# Antibody variants against a Marinifilum helix-turn-helix protein

The target is a helix-turn-helix type 11 domain-containing protein from Marinifilum.

Target sequence: MNYEEFLKRMIYLKELIEKERTGTPEELANKLHISKSSVYRSINLLKNVGIPVDYSRAKGSYYLKKKKD

Starting antibody Fv, numbered sequentially along each chain: VH: EVQLVESGGGLVQPGGSLRLSCAASGFTFSDYAMNWVRQAPGKGLEWVGQILDKQNRSTTHYAESVKGRFTISRDDSKNSLYLQMNSLKTEDTAVYYCAREPNGDDRSMYWGQGTTVTVSS VL: DIVMTQTPLSLSVTPGQPASISCKSSQSLSKLFGKILLNWVLQKPGQSPQRLIYEVSNRESGVPDRFSGSGSGTDFTLKISRVEAEDVGVYYCMQSGLDWTFGQGTKLEIK

This is the structural model for those sequences.
């Protein structure tokens, strides 16, 4: 896999999460043109770099947990 | 206290099968992705594969050298990680370690003590 | 696939002297949201591996401050400012993005 293309996909994924427009894991896999397995792995990687990703069934989307201000 | 304890190693002939276990304690096992890493005698560390946490549906990923022969699984109710090894080859001879990935705010990585697999005629 | 190459593969150091280990990746390990997933792992004689450094320069809990990591792109370095007898073992650099990839290891000995 081309590392530059992988990095661009991770950036796009984070943008979708920020906008709460990922859809379900299945829908996200379709948007990114990757498998559901790869979606889960990408979410795991975001968590490993400290991005507070969670999933909302009510919104049907991944989202970023907000910091308390 | 976080502990990881591997077991199930032994002597097996080429073409045989063996199942390794890794017993976890001291943390919420289902929240963590886990990895298997091996070390052939006198050699360096080699990644074998990964199994993700429960939220990520425990999906698995493998090094090319073991793909199709090894299967990683987990039983979160028993706090246990498994490595099923089939069609074993002499080059699979190694000490096998389980390791816990960091998760969120817990940056710590933990390793077990290892279990030895010898594949020999 | 990313290949991690360490130099030297063996290092003999007088106690109290500094040591430096280089790790070069075959592809740039660019920042992913401000983080580079480059680690240093130590395996002491007869023991299992233990992580010393994560995200290039962060020390694991309990690791003395004589250990420091640095680098970016393809070039990374582990330094020990004053080697002690307890530091003997094999040091591996390791990238932990999707798959884990280890360098060949650097054996540190006293003398």

All structures and effects described here are computed predictions, with nothing measured in a laboratory.

## The heavy CDR-H2 and light CDR-L1 loops

Step 1. Heavy Asn56 in CDR-H2 rests against target Tyr40. What does Asn56→His do?

Prediction: The effect is negative, so the starting design remains the template, the best design so far and the basis for the next change. Histidine reaches target Ile43 and Lys47 as well as Tyr40, and light Gln27 gains a hydrogen bond to the target's Tyr3 backbone. These added contacts do not explain the loss.

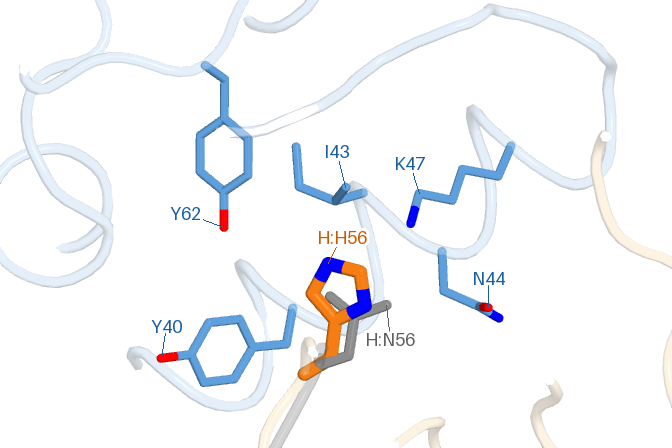
Heavy Asn56→His, with the old side chain in gray, the new in orange, and target residues including Tyr40, Ile43 and Lys47 in blue. These views use one predicted model apiece and draw its polar contacts as dashes; the text goes by what most predictions agree on, which may be fewer bonds.

Step 2. Light Phe33 in CDR-L1 lies among target Met10, Ile11, Lys14, Leu46 and Ile51. How does Phe33→Asp fare?

Prediction: Predicted affinity falls sharply, and phenylalanine stays. The variant cannot be placed reliably on the target. Aspartate probably fails because it puts a short, charged group against a largely hydrophobic patch.

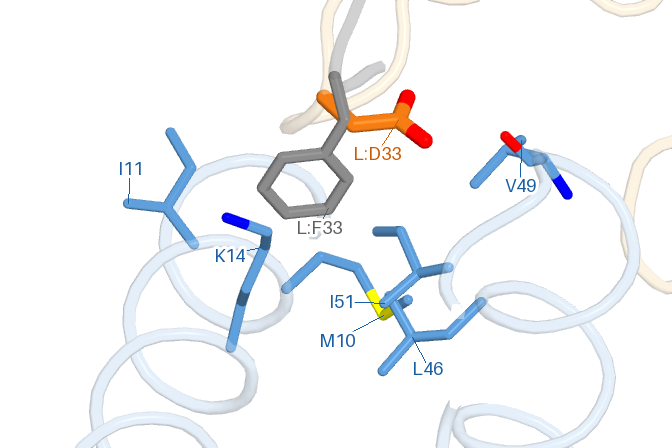
Light Phe33→Asp, overlaid on the template's pose beside target Met10, Ile11, Lys14, Leu46 and Ile51.

Step 3. Heavy Thr59 in CDR-H2 touches target Ser37. What follows from Thr59→Gly?

Prediction: Little changes, and the template stands. Glycine has no stable target contact, and heavy Gln50 loses its hydrogen bond to target Arg41, suggesting that neither interaction is essential.

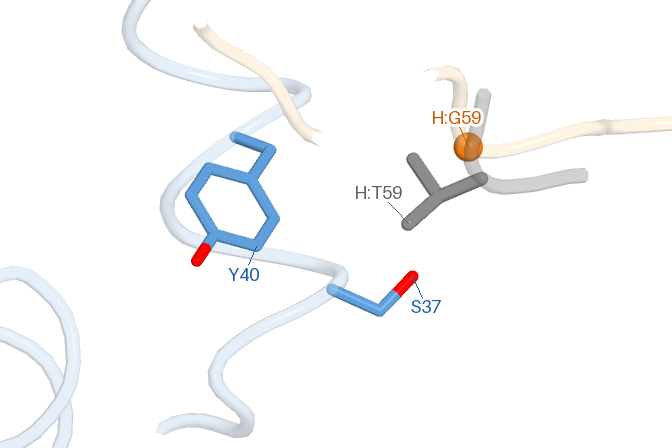
Heavy Thr59→Gly near target Ser37 and Tyr40.

Step 4. What if light Phe33→Trp enlarges the ring that meets target Met10, Ile11, Lys14, Leu46 and Ile51?

Prediction: The two come out about level, so Phe33 remains. Tryptophan trades target Met10 and Ile11 for Ile17 and Leu64, while light Leu37 picks up target Leu45. Taken with the aspartate result, this suggests that the patch suits a large nonpolar surface and accepts either ring.

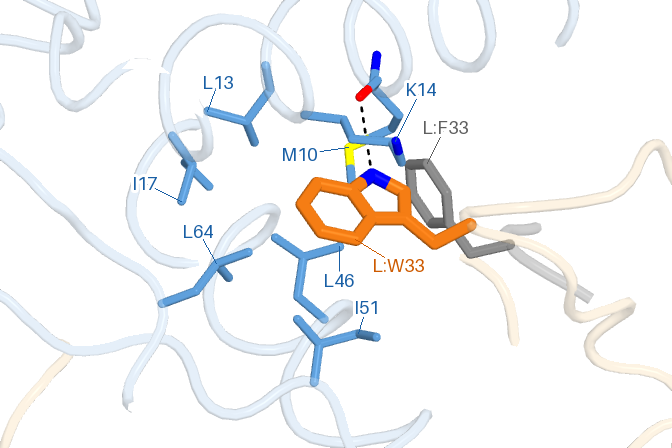
Light Phe33→Trp among target Lys14, Ile17, Leu46, Ile51 and Leu64.

## The heavy chain around target Lys47

Step 5. Heavy Gly104 in CDR-H3 only grazes target Lys47. What is the effect of Gly104→Ser?

Prediction: The change is computed to be favorable and enters the template. Ser104 forms a backbone-to-backbone hydrogen bond with target Lys47 and lies against the adjoining loop at Gly50 and Pro52. Heavy Arg107 also gains a hydrogen bond to the target's Asn48 backbone. Being less flexible than glycine, serine may steady CDR-H3 against the end of this helix.

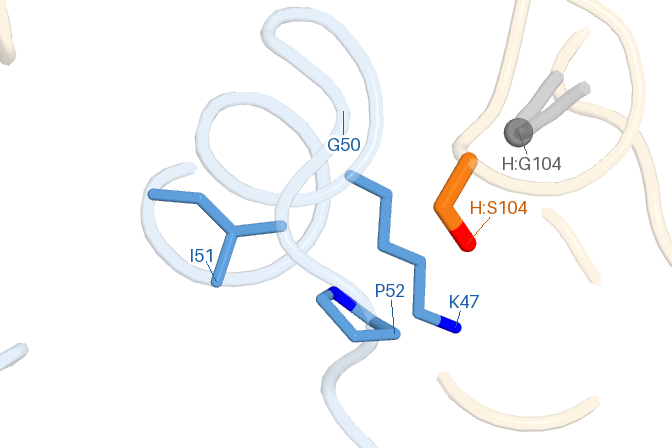
Heavy Gly104→Ser beside target Lys47, Gly50, Ile51 and Pro52.

Step 6. Heavy Gln55 in CDR-H2 hydrogen-bonds to target Lys47 and Asp54. How does Gln55→Asp compare?

Prediction: Predicted affinity holds roughly steady, and glutamine is kept. Aspartate gives up those bonds and brings its negative charge near target Asp54, while heavy Arg107 loses contact with target Gly50. The contacts do not explain why this is tolerated.

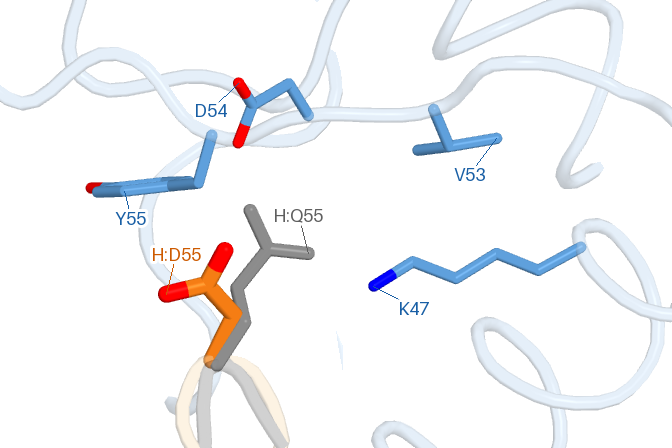
Heavy Gln55→Asp with target Lys47, Val53, Asp54 and Tyr55.

## The light-chain loops

Step 7. Light Ser30 in CDR-L1 sits against target Tyr3. What happens with Ser30→Pro?

Prediction: Proline comes out ahead in the prediction and is carried forward. It still touches Tyr3, and light Leu32 now reaches target Phe6. However, light Phe33 leaves target Met10, and target Arg41 loses its hydrogen bond to heavy Gln50 and its salt bridge to light Asp99. The contacts alone do not account for the gain, but proline may stiffen the loop in a suitable shape.

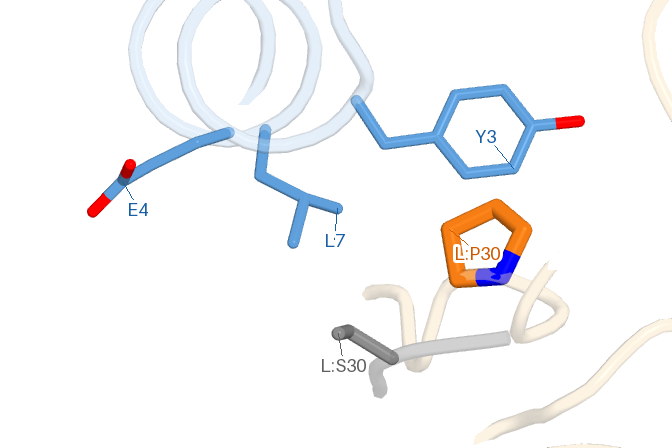
Light Ser30→Pro next to target Tyr3, Glu4 and Leu7.

Step 8. Light Leu32 in CDR-L1 contacts target Phe6, Leu7, Met10 and Leu45. Where does Leu32→Phe leave the design?

Prediction: The computed effect is neutral, and leucine stays. Phenylalanine meets the same residues, and light Phe33 regains target Met10. Either hydrophobic side chain seems to cover this surface adequately.

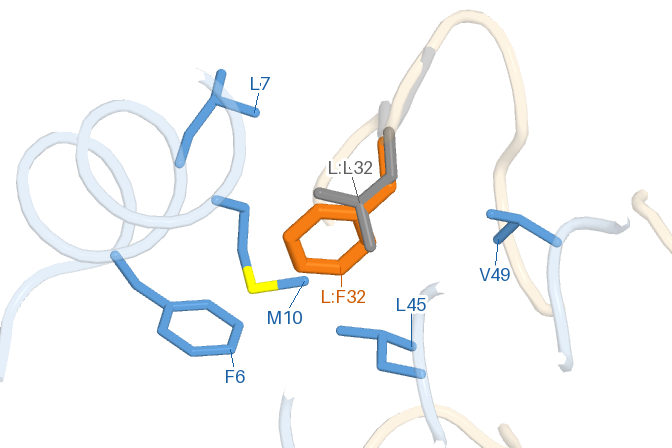
Light Leu32→Phe among target Phe6, Leu7, Met10 and Leu45.

Step 9. Light Glu55 in CDR-L2 just brushes target Asn48. What does shortening it through Glu55→Asp do?

Prediction: There is no clear difference, and the change is set aside. Aspartate makes no lasting contact, while heavy Glu101 and Arg107 settle against target Asn48 and Val49, respectively. Light position 55 appears peripheral.

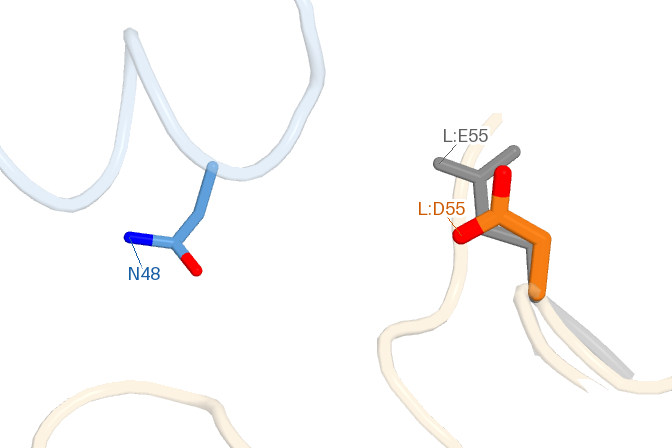
Light Glu55→Asp near target Asn48.

Step 10. Light Leu98 in CDR-L3 touches target Arg41 and Leu45, and its backbone hydrogen-bonds to Arg41. How does Leu98→Phe fare?

Prediction: It roughly ties with the template and is not adopted. The ring keeps those contacts and adds target Phe6, and Arg41 recovers its bonds to heavy Gln50 and light Asp99. As in step 3, these polar links seem to carry little weight.

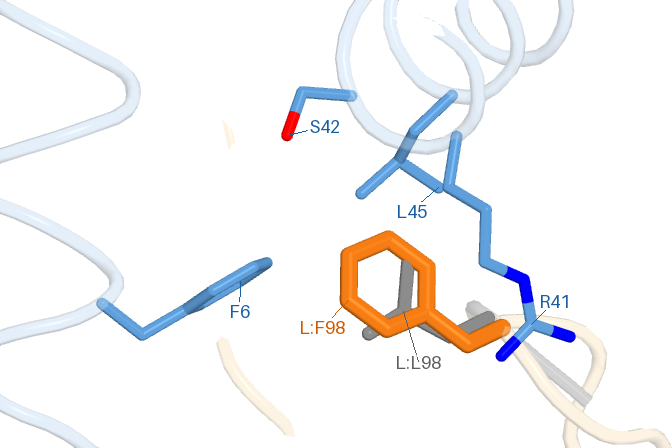
Light Leu98→Phe beside target Phe6, Arg41, Ser42 and Leu45.

Step 11. Light Gln27 in CDR-L1 has no consistent partner on the target. What comes of Gln27→Thr?

Prediction: Modelled binding is much the same, so glutamine remains. Light Phe33 regains target Met10, but threonine finds no partner either, which probably explains the indifference.

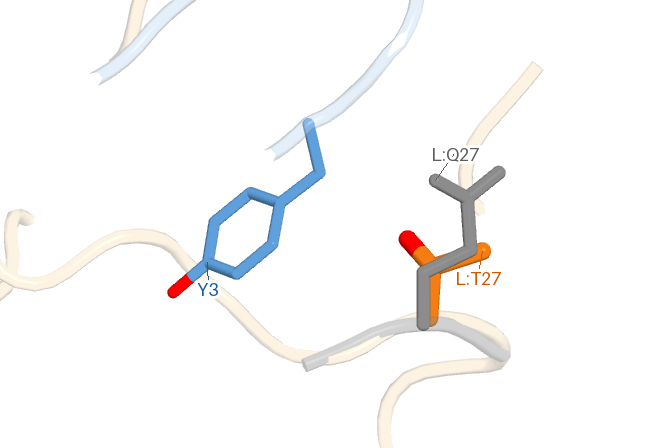
Light Gln27→Thr with target Tyr3.

## Around target Lys65 and Tyr3

Step 12. Heavy Asp105 in CDR-H3 forms a salt bridge with target Lys65. What happens when Asp105→Leu removes the charge?

Prediction: Neither a gain nor a loss emerges, and aspartate stays. Leucine only skims Lys65, while heavy Glu101 and Asn103 add contacts with target Asn48 and Lys47, respectively. The bridge may be worth little, as is common where water competes for the charges.

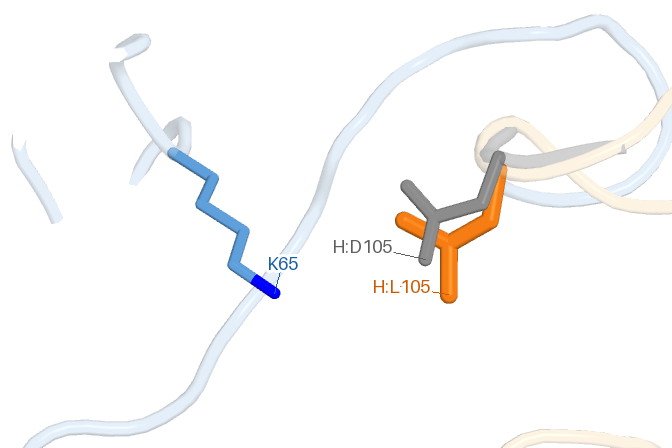
Heavy Asp105→Leu near target Lys65.

Step 13. Light Ser28 in CDR-L1 makes glancing contact with target Tyr3. What does Ser28→Arg bring?

Prediction: Predicted affinity hardly moves, and serine is retained. Arginine lies more fully against Tyr3, but the cost of ordering its long side chain may cancel any benefit.

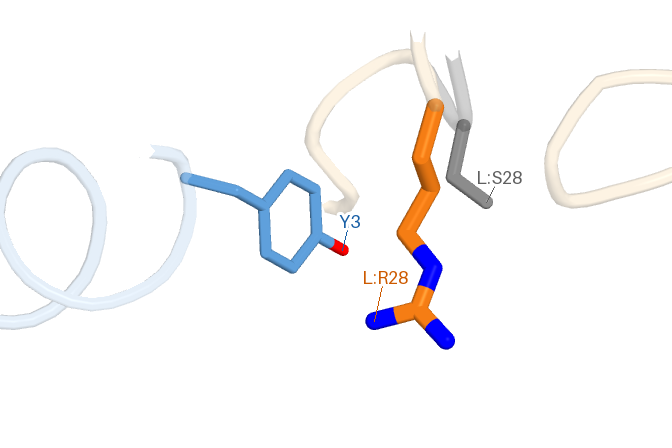
Light Ser28→Arg beside target Tyr3.

Step 14. Light Gly97 in CDR-L3 scarcely reaches target Leu45. How does Gly97→Leu compare?

Prediction: This is a predicted gain, and leucine joins the template. It nestles against target Tyr3, Phe6 and Leu45, probably filling hydrophobic space that glycine leaves empty. Its neighbors adjust: light Leu98 reaches target Met1, light Phe33 regains target Met10, and light Leu32 releases target Phe6. Target Arg41 exchanges its hydrogen bond to the light Leu98 backbone for one to heavy Gln50, and heavy His61 loses a hydrogen bond to target Ser37.

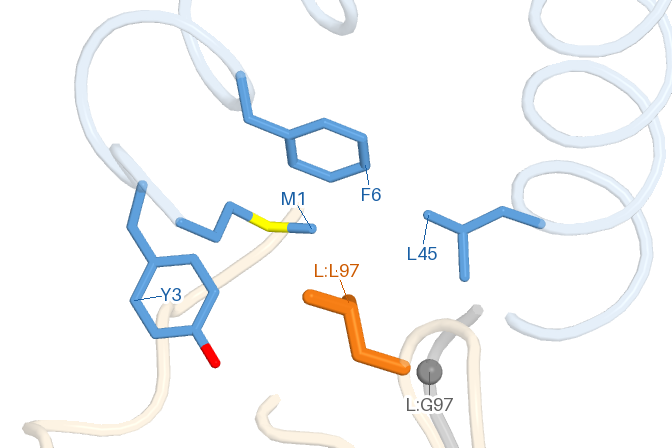
Light Gly97→Leu among target Met1, Tyr3, Phe6 and Leu45.

## The heavy CDR-H2 and CDR-H3 loops

Step 15. Heavy Arg57 in CDR-H2 leans on target Tyr40. What is the effect of Arg57→Ala?

Prediction: The variant comes out even, and the template is unchanged. Alanine still touches Tyr40, so arginine's length and charge appear dispensable.

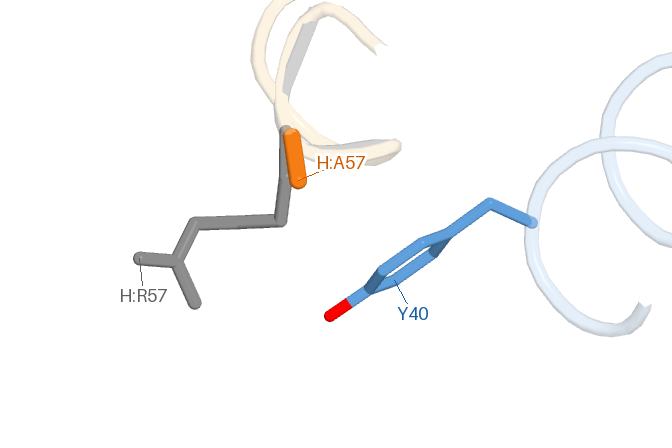
Heavy Arg57→Ala next to target Tyr40.

Step 16. What if heavy Asp105→Tyr replaces the salt-bridge partner of target Lys65 with an aromatic ring?

Prediction: The change is computed to be neutral and is not kept. Tyrosine holds no steady contact with the target. Like leucine at this position, it suggests that the bridge contributes little.

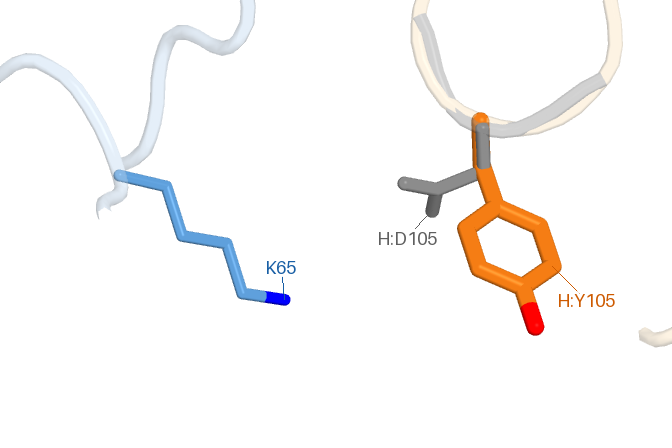
Heavy Asp105→Tyr near target Lys65.

Step 17. Heavy Arg107 in CDR-H3 hydrogen-bonds to the backbone of target Asn48. What follows from Arg107→Leu?

Prediction: Expected affinity is about the same, and arginine stays. Leucine only brushes target Asn48 and Gly50, but the backbone of heavy Pro102 gains a hydrogen bond to Asn48, which may compensate.

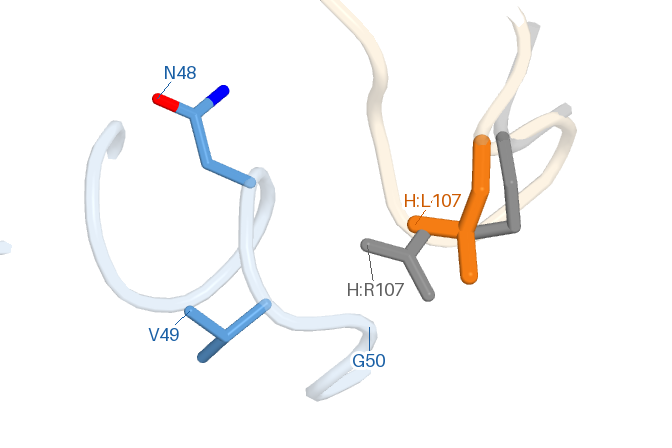
Heavy Arg107→Leu with target Asn48, Val49 and Gly50.

Step 18. Heavy Asn56 now touches both Tyr40 and Ile43 on the target. How does Asn56→Ser fare?

Prediction: The effect is negligible, and asparagine remains. Serine keeps Tyr40 and loses Ile43. Since histidine comes out behind on an earlier template, this site may accommodate small polar residues more easily than a ring.

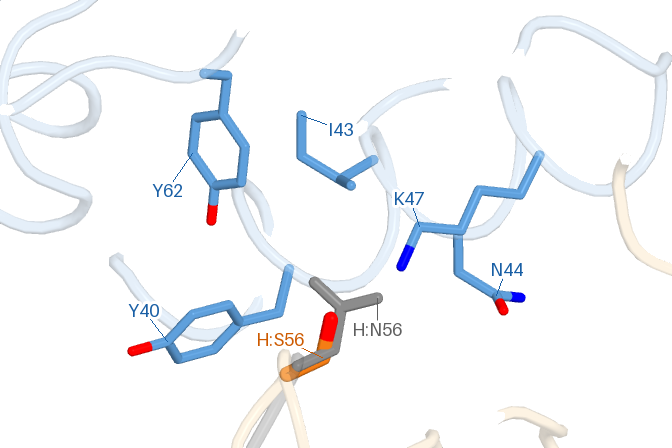
Heavy Asn56→Ser near target Tyr40, Ile43, Asn44 and Lys47.

## What the target wants from a binder

The best design combines heavy Gly104→Ser with light Ser30→Pro/Gly97→Leu. It comes out far ahead of the start in the prediction, with a confidently modelled interface.

Final sequence: VH: EVQLVESGGGLVQPGGSLRLSCAASGFTFSDYAMNWVRQAPGKGLEWVGQILDKQNRSTTHYAESVKGRFTISRDDSKNSLYLQMNSLKTEDTAVYYCAREPNSDDRSMYWGQGTTVTVSS VL: DIVMTQTPLSLSVTPGQPASISCKSSQSLPKLFGKILLNWVLQKPGQSPQRLIYEVSNRESGVPDRFSGSGSGTDFTLKISRVEAEDVGVYYCMQSLLDWTFGQGTKLEIK

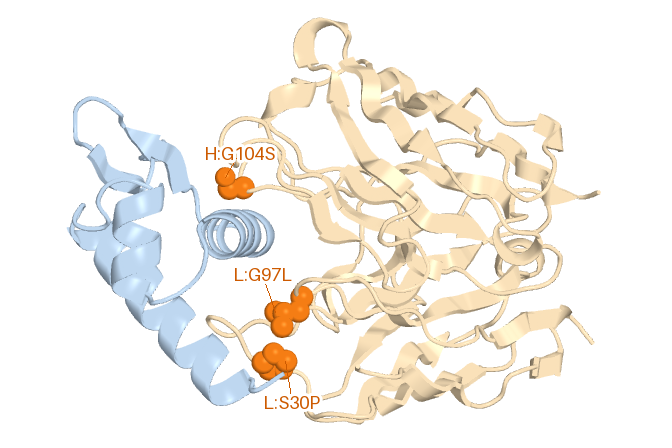
The final complex, with the target in pale blue, the binder in pale orange and the side chains that differ from the start as orange spheres.

The predictions favor hydrophobic light-chain residues against the target's helices: an aromatic ring at 33, leucine at 97, and leucine or phenylalanine at 32 and 98. They also favor proline at light 30 and serine at heavy 104, possibly because these steady their loops.

The heavy chain supplies a more polar face, with Glu101 hydrogen-bonding to target Asn44 and Asn48 and Asp53 pairing with target Lys47, although no step tests either residue. Polar contacts at heavy 55, 105 and 107 can each be given up at little computed cost.

The changes to avoid are aspartate at light 33 and, less severely, histidine at heavy 56, where asparagine or serine is preferred. Extra contacts alone, such as those from arginine at light 28, are no assurance that predicted affinity rises.